The target, a helix-turn-helix domain protein from an unclassified Alistipes: MEKGKPKRTDIELKKRIIERLKELRSERNYSQEYVIEHTRLNLSQYKAGIRLPSLDSLVILCKLYGITLKKFFESVDYPKE

The starting design, an 87-residue minibinder: GIKYYIEKVKREKIDDGDGEYTFYTVKLRLKEDNRLAKIYFSVDKNDKVVGETMTFYDENGKIVDEKDADPKYLKLAEEILKIIKAQ

The two are predicted to dock like this:
């Protein structure tokens, strides 16, 4: 975590994105190794830090999982009205 | 700590929507039981480890455990980075 640098991160959105990514991997019985080897994306950087994946990174992950961005966000019911 | 030999280091420079970083894949041979392990970690342009995953394999090469966002393996990744850069 970088010291003294303010971040504009919505903690609840981060939680929901991380949970959705875990769900998708679990549904396919993919190991973390499998995802890393096929995308060069290591989700631990998002779990430990305050950064969200970029849209580009989400597209890479969606292509691996065989879904659209629309499908990815289907269960991310946030923010609330 | 964990005692190991470094068997192989693969590094890939990446510049994408998440920023500039170097992605390391490091094969380890663990001294205690001669097990294969791998540690994957990303290093930003300030030489800071920003994420790590450790995988452990059985004698048949099957994954038997995976740890991520674990302080012990973050420290291990930092240690390995220092070793690599000292060479």
């Amino acid at each position: 975590m970088e010291k003294g640098k303010p971040k504009r991160t919505d903690i609840e959105l981060k939680k929901r994105i991380i949970e959705r990514l875990k769900e998708l991997r679990s549904e396919r019985n993919y190991s973390q190794e499998y995802v890393i080897e096929h995308t060069r994306l290591n989700l631990s950087q998002y779990k430990a830090g305050i950064r969200l994946p970029s849209l580009d990174s989400l597209v890479i992950l969606c292509k691996l999982y065989g879904i659209t961005l629309k499908k990815f966000f289907e269960s991310v019911d946030y923010p609330k009205e | 700590g964990i005692k190991y030999y470094i068997e192989k280091v693969k590094r890939e420079k990446i510049d994408d929507g998440d920023g500039e970083y170097t992605f390391y894949t490091v094969k380890l041979r663990l001294k205690e039981d001669n097990r294969l392990a791998k540690i994957y970690f990303s290093v930003d342009k300030n030489d800071k480890v920003v994420g790590e995953t450790m995988t452990f394999y059985d004698e048949n090469g099957k994954i038997v455990d995976e740890k991520d966002a674990d302080p012990k393996y973050l420290k291990l990744a930092e240690e390995i980075l220092k070793i690599i850069k000292a060479q």

The binder's strands lie across a largely polar site. On the target, Ile36 sits between acidic Glu33 and Glu37, followed by Arg40 in a loop and a stretch rich in hydrogen-bonding groups, from Asn42 to Ser57. All structures and outcomes here are computed, with no experimental backing. Each mutant is compared with its parent, the best design so far, and mutations carry forward only when a mutant becomes the parent.

## Mutant 1

Our model suggests that tryptophan in place of Phe23, with valine in place of Tyr40, greatly hinders recognition. In the parent, these strand residues cover the target's Ile36, and Tyr40 hydrogen-bonds to its Glu37. The mutant cannot be placed reliably, so contacts cannot explain the loss.

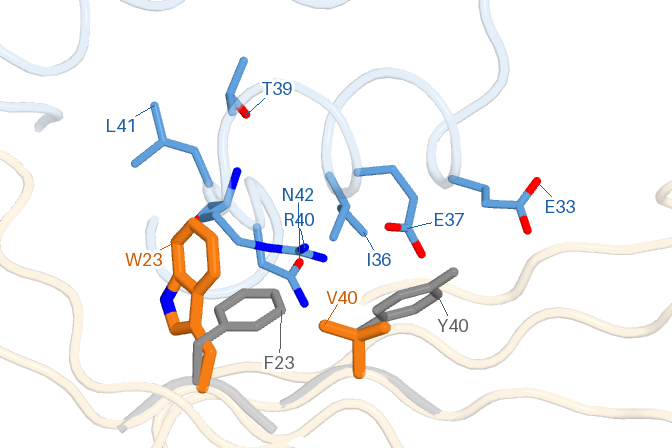
Trp23 and Val40 (orange, old side chains gray), overlaid on the parent's pose near target Ile36, Glu37 and Arg40 (blue). Each close-up shows one of several predicted models, with close polar atoms joined by dashes; only those that persist from model to model count as bonds in the text.

## Mutant 2

With glutamine in place of Lys10, predicted affinity is similar to the parent's. This removes a positive charge on strand 1 near target Arg40, and glutamine finds no lasting partner. The repulsion presumably costs little.

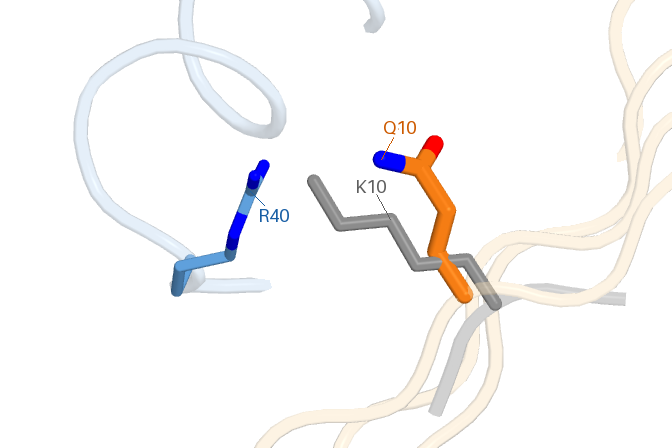
Glutamine in place of Lys10, with target Arg40.

## Mutant 3

Once glutamate replaces Lys48 and serine replaces Asp68, the modelled interaction weakens. Asp68, on strand 5, forms a salt bridge with target Lys47; serine instead hydrogen-bonds to target Gln32. Loop position 48 makes no stable contact either way, but either mutation could be responsible.

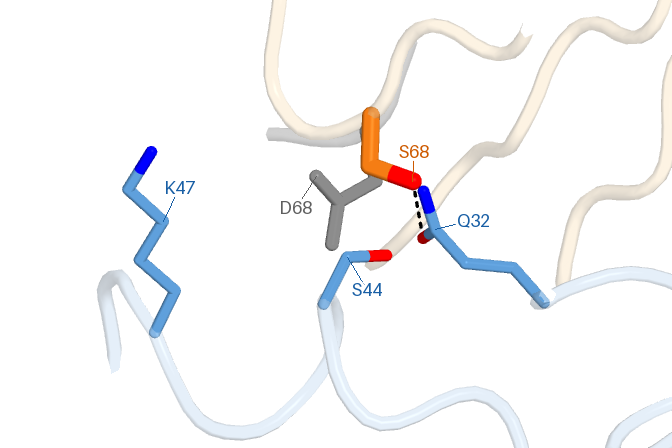
Serine in place of Asp68, with target Gln32, Ser44 and Lys47.

## Mutant 4

Given histidine in place of both Glu12 and Lys38, binding is expected to fall short of the parent's. Glu12 pairs with target Arg40, and Lys38 with target Glu33 and Glu37. Mostly neutral histidine probably replaces these salt bridges poorly, though no dependable structure confirms it.

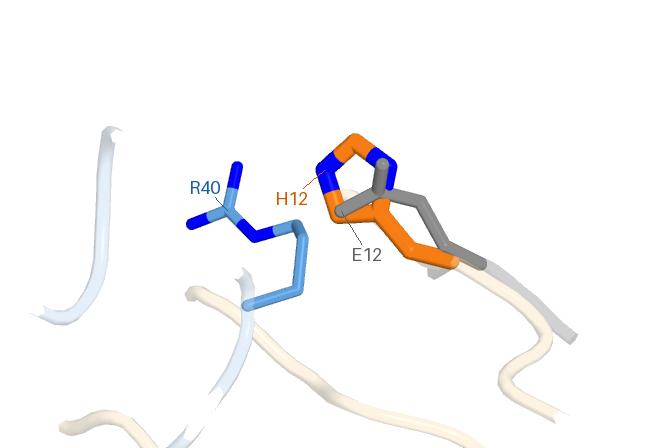
Histidine in place of Glu12, overlaid on the parent's pose near target Arg40.

## Mutant 5

Leucine in place of Phe23, with threonine in place of Ala69, strengthens predicted binding. Leucine still rests against target Arg40 but leaves Ile36, while loop position 69 only grazes the target. Binder Tyr40 and Asp68 gain hydrogen bonds to target Glu33 and Gln32, respectively, and Lys38 loses its bridge to target Glu37. Neither mutation can be credited alone; both enter the new parent.

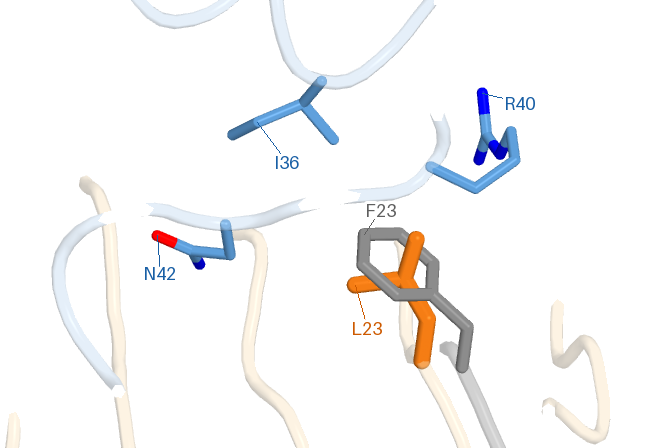
Leucine in place of Phe23, with target Ile36, Arg40 and Asn42.

## Mutant 6

Our model suggests that serine in place of Asp68 hardly affects recognition. The hydrogen bond to target Gln32 survives, and the lost salt bridge to target Lys47 appears dispensable. This casts suspicion on Glu48 in mutant 3, although the parents differ.

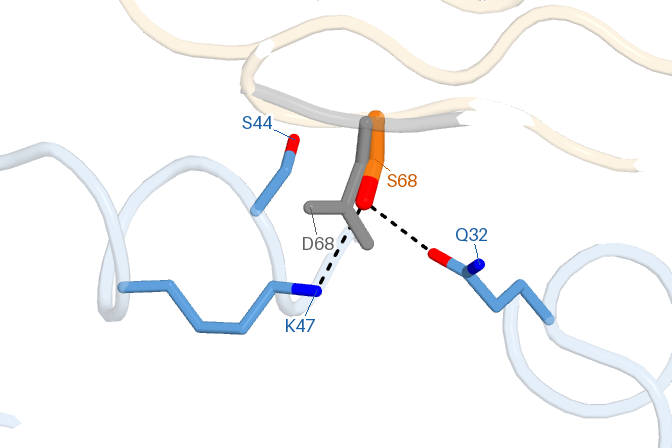
Serine in place of Asp68, with target Gln32, Ser44 and Lys47.

## Mutant 7

With phenylalanine in place of Glu52, computed affinity is similar. This strand 4 residue hydrogen-bonds to target Ser44 through its backbone, which phenylalanine can also do.

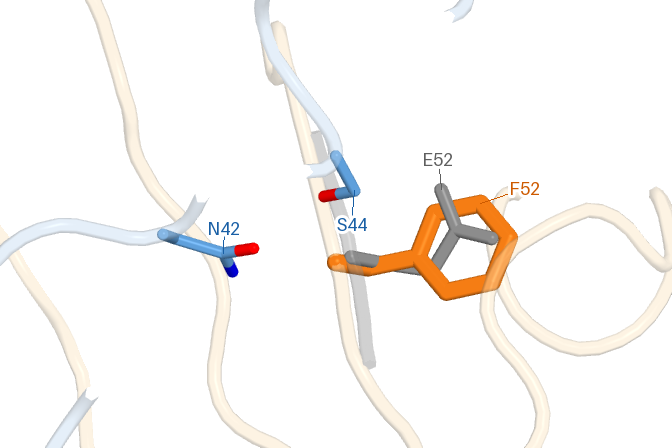
Phenylalanine in place of Glu52, with target Asn42 and Ser44.

## Mutant 8

Once asparagine replaces Asp16, the modelled interaction strengthens. Aspartate only skims the target, whereas asparagine's backbone hydrogen-bonds to target Ser54. Its loop neighbour Asp18 settles against target Pro53 and Ser54, and binder Tyr21 bonds to target Gln45. Removing a charge may let the loop sit closer. This becomes the parent.

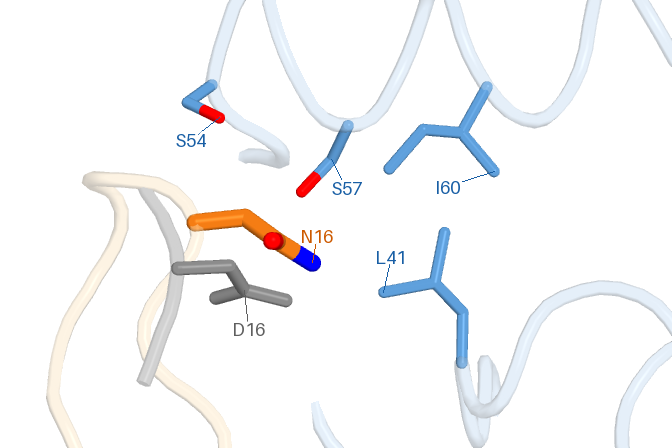
Asparagine in place of Asp16, with target Leu41, Ser54, Ser57 and Ile60.

## Mutant 9

Given leucine in place of Gly17, arginine in place of Ile63 and glutamine in place of Glu66, binding is expected to fall far short of the parent's. Leu17 reaches target Asp56, and Arg63 pairs with target Glu33. However, position 66 loses its hydrogen bond to the backbone of target Gln32, and Asn16 releases target Ser54. The new contacts apparently cannot compensate.

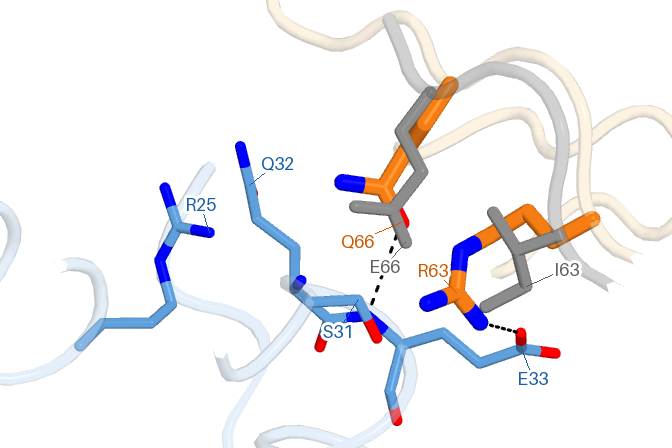
Binder mutations Arg63 and Gln66, with target Ser31, Gln32 and Glu33.

## Mutant 10

Threonine in place of Leu23, with isoleucine in place of Glu52, weakens predicted binding. Position 52 keeps its backbone bond, but the shorter threonine scarcely reaches target Arg40, and binder Ser42 loses its bond to target Asn42. Reduced packing is a plausible cause, though not isolated here.

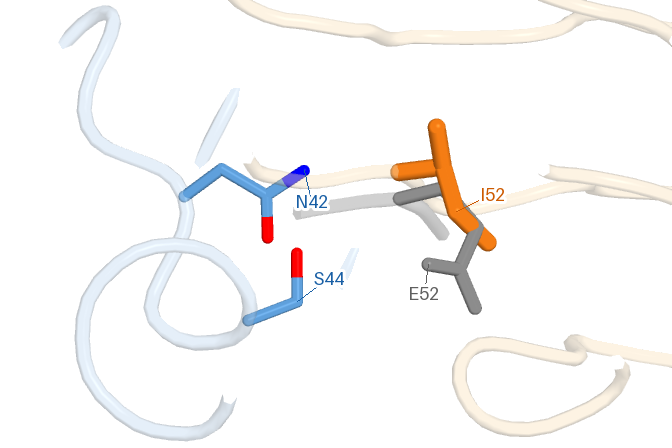
Isoleucine in place of Glu52, with target Asn42 and Ser44.

## Mutant 11

Our model suggests that asparagine in place of Ser42, with isoleucine in place of Val50, leaves recognition about the same. On strand 3, asparagine keeps the hydrogen bond to target Gln45 but not to target Asn42. Isoleucine adds packing against that Gln45, so gains and losses may cancel.

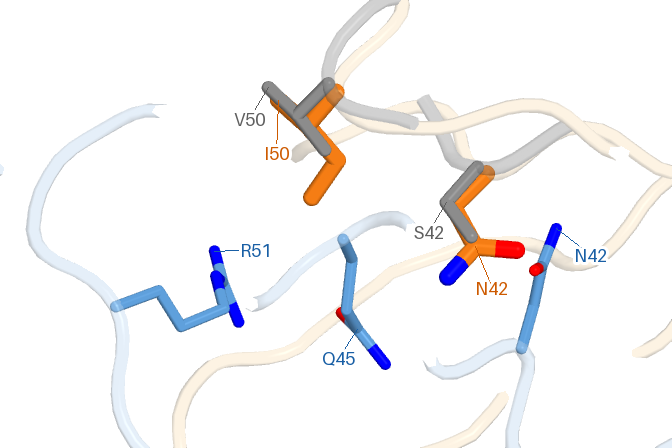
Binder mutations Asn42 and Ile50, with target Asn42, Gln45 and Arg51.

## Mutant 12

With asparagine in place of both Asp18 and Glu52, predicted affinity is lower. Position 52 again keeps its backbone bond. Asp18 hydrogen-bonds to target Tyr46, Ser54 and Ser57, and asparagine loses these bonds despite its similar shape. This hydroxyl cluster seems to prefer a carboxylate, the stronger acceptor.

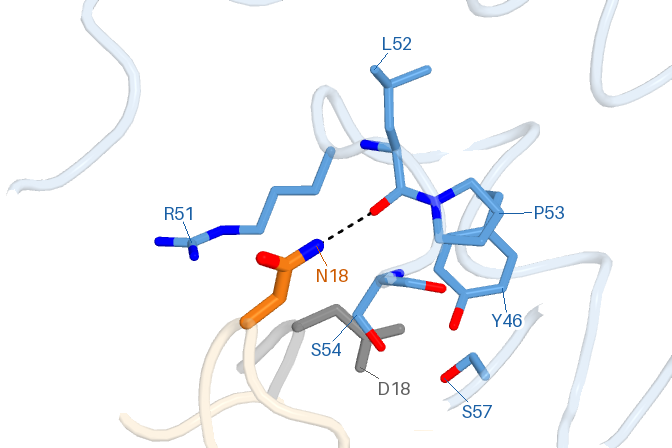
Asparagine in place of Asp18, with target Tyr46, Ser54 and Ser57.

## Mutant 13

Once lysine replaces Glu12 and tyrosine replaces Asp18, the modelled interaction weakens sharply. The charge reversal removes a salt bridge to target Arg40. Tyrosine leans on target Lys7, Arg51 and Ser54 without aspartate's hydrogen bonds. Both losses may contribute.

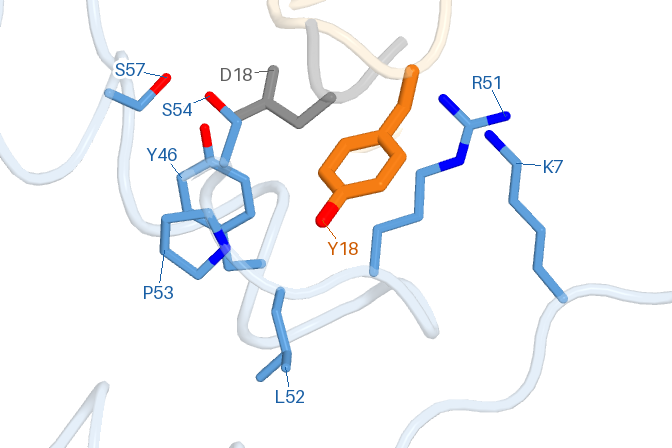
Tyrosine in place of Asp18, with target Lys7, Tyr46, Arg51 and Ser54.

## Mutant 14

Given leucine in place of Tyr40, threonine in place of Ile63 and serine in place of Asp68, binding is expected to be far weaker. Leucine keeps touching target Glu33 and Ile36 but loses Glu37, and Thr63 draws back from target Glu33. Ser68 was tolerated alone in an earlier parent, making the other mutations likelier causes.

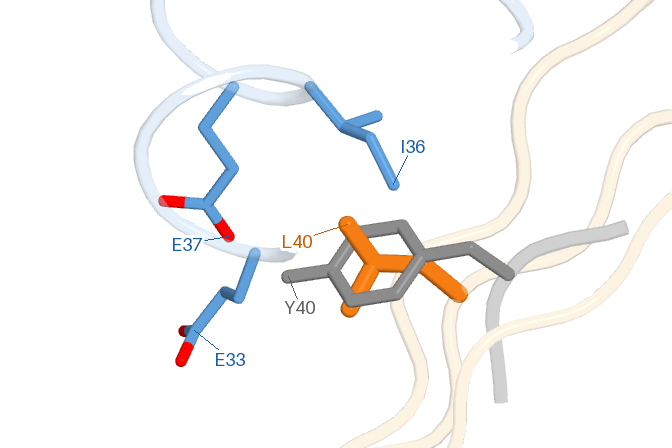
Leucine in place of Tyr40, with target Glu33, Ile36 and Glu37.

## Mutant 15

Tyrosine in place of Asp18, with threonine in place of Phe41, greatly weakens predicted binding. Tyrosine lies against target Leu52 and Pro53, again abandoning the hydroxyl cluster. Binder position 41 has little target contact either way, though threonine might disturb the fold.

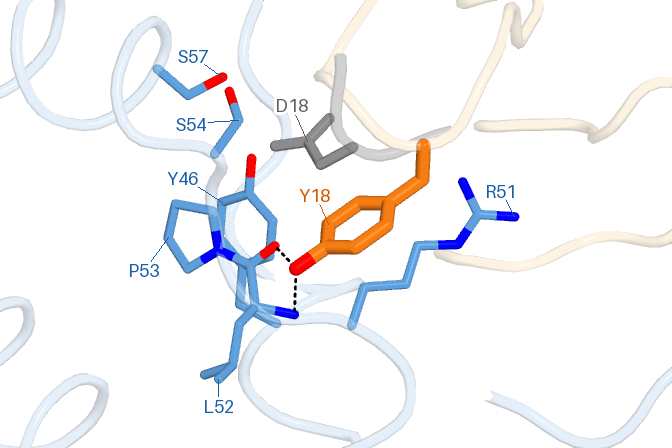
Tyrosine in place of Asp18, with target Tyr46, Leu52, Pro53 and Ser54.

## Mutant 16

Our model suggests that isoleucine in place of Val50 does not appreciably affect recognition. The larger strand 4 side chain meets target Gln45 and Arg51, but hydrogen bonds elsewhere are both lost and gained, with no evident net benefit.

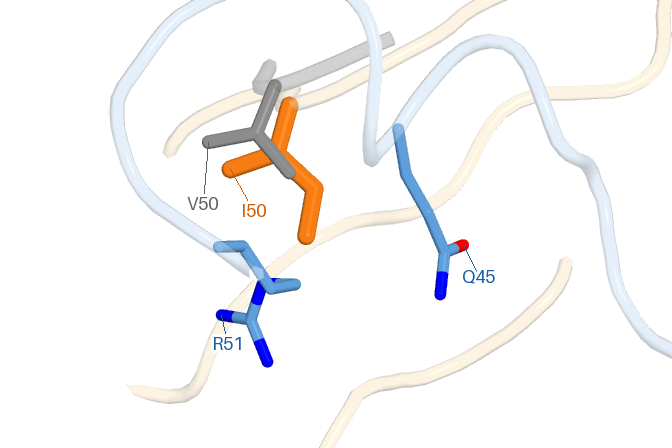
Isoleucine in place of Val50, with target Gln45 and Arg51.

## Mutant 17

With aspartate in place of Glu12, glutamate in place of Ile14 and isoleucine in place of Val50, predicted affinity is higher. The salt bridge to target Arg40 moves along strand 1 from position 12 to 14. Both residues lie against that arginine, and binder Lys10 is no longer close to it. Since Ile50 alone changed little, the acidic pair probably matters, perhaps together with it. This becomes the parent.

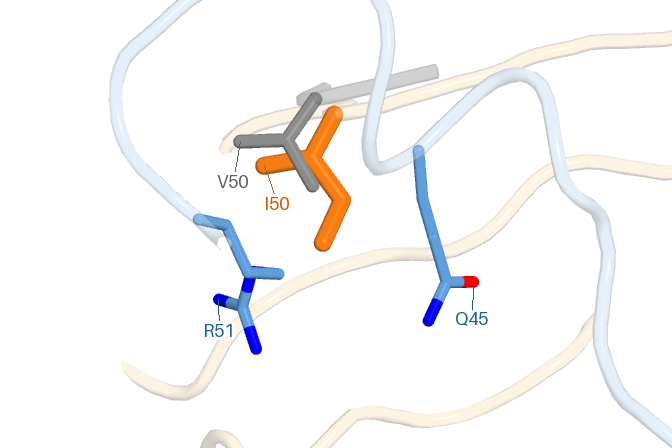
Isoleucine in place of Val50, with target Gln45 and Arg51.

## Mutant 18

Once lysine replaces Tyr40 and aspartate replaces Ser42, the modelled interaction weakens. Lysine gains a salt bridge to target Glu37, and aspartate a hydrogen bond to target Asn42. However, binder Asp18 loses its packing with target Tyr46 and a bond to target Ser54. That loosening, or the cost of burying new charges, may outweigh the gains.

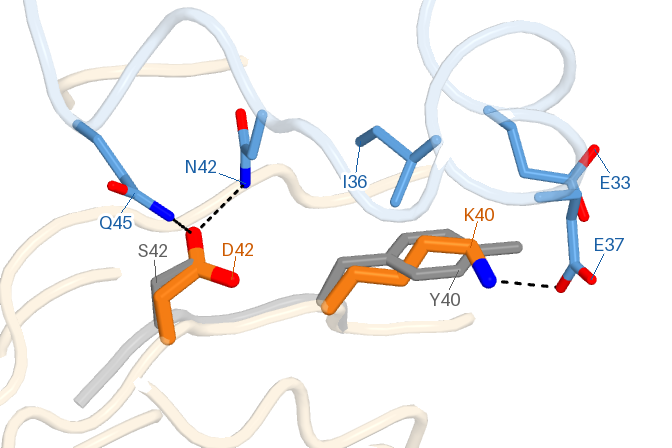
Binder mutations Lys40 and Asp42, with target Glu37, Asn42 and Gln45.

## What the target wants

The best design is mutant 17, predicted to bind far better than the start. It carries Asp12, Glu14, Asn16, Leu23, Ile50 and Thr69.

Its sequence: GIKYYIEKVKRDKEDNGDGEYTLYTVKLRLKEDNRLAKIYFSVDKNDKVIGETMTFYDENGKIVDEKDTDPKYLKLAEEILKIIKAQ

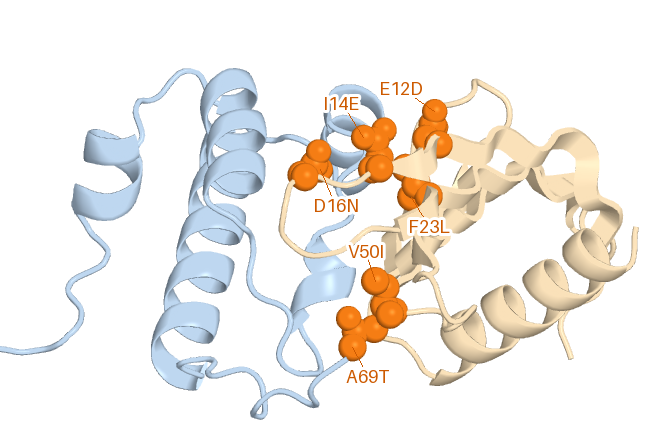
The final complex, with the target pale blue, the binder pale orange and mutated side chains as orange spheres.

The predictions favor aspartate at binder position 18, bonded to target Tyr46, Ser54 and Ser57, with neutral asparagine nearby at 16. They favor tyrosine at 40, covering target Ile36 and bonding to Glu37. Every mutant replacing Asp18 or Tyr40 fares worse, although each also carries other mutations. Around target Arg40, the preferred arrangement is acidic residues at 12 and 14, with leucine at 23 for packing. The best design also retains Ile63 and Glu66 against the target's Ser31 to Glu33 segment.

Binder positions 10, 50, 52 and 68 each tolerate the substitution tested alone. The predictions argue against an amide or bulky ring at 18, removing the ring at 40, leaving target Arg40 without an acidic partner, and gaining salt bridges at the expense of established hydrogen bonds.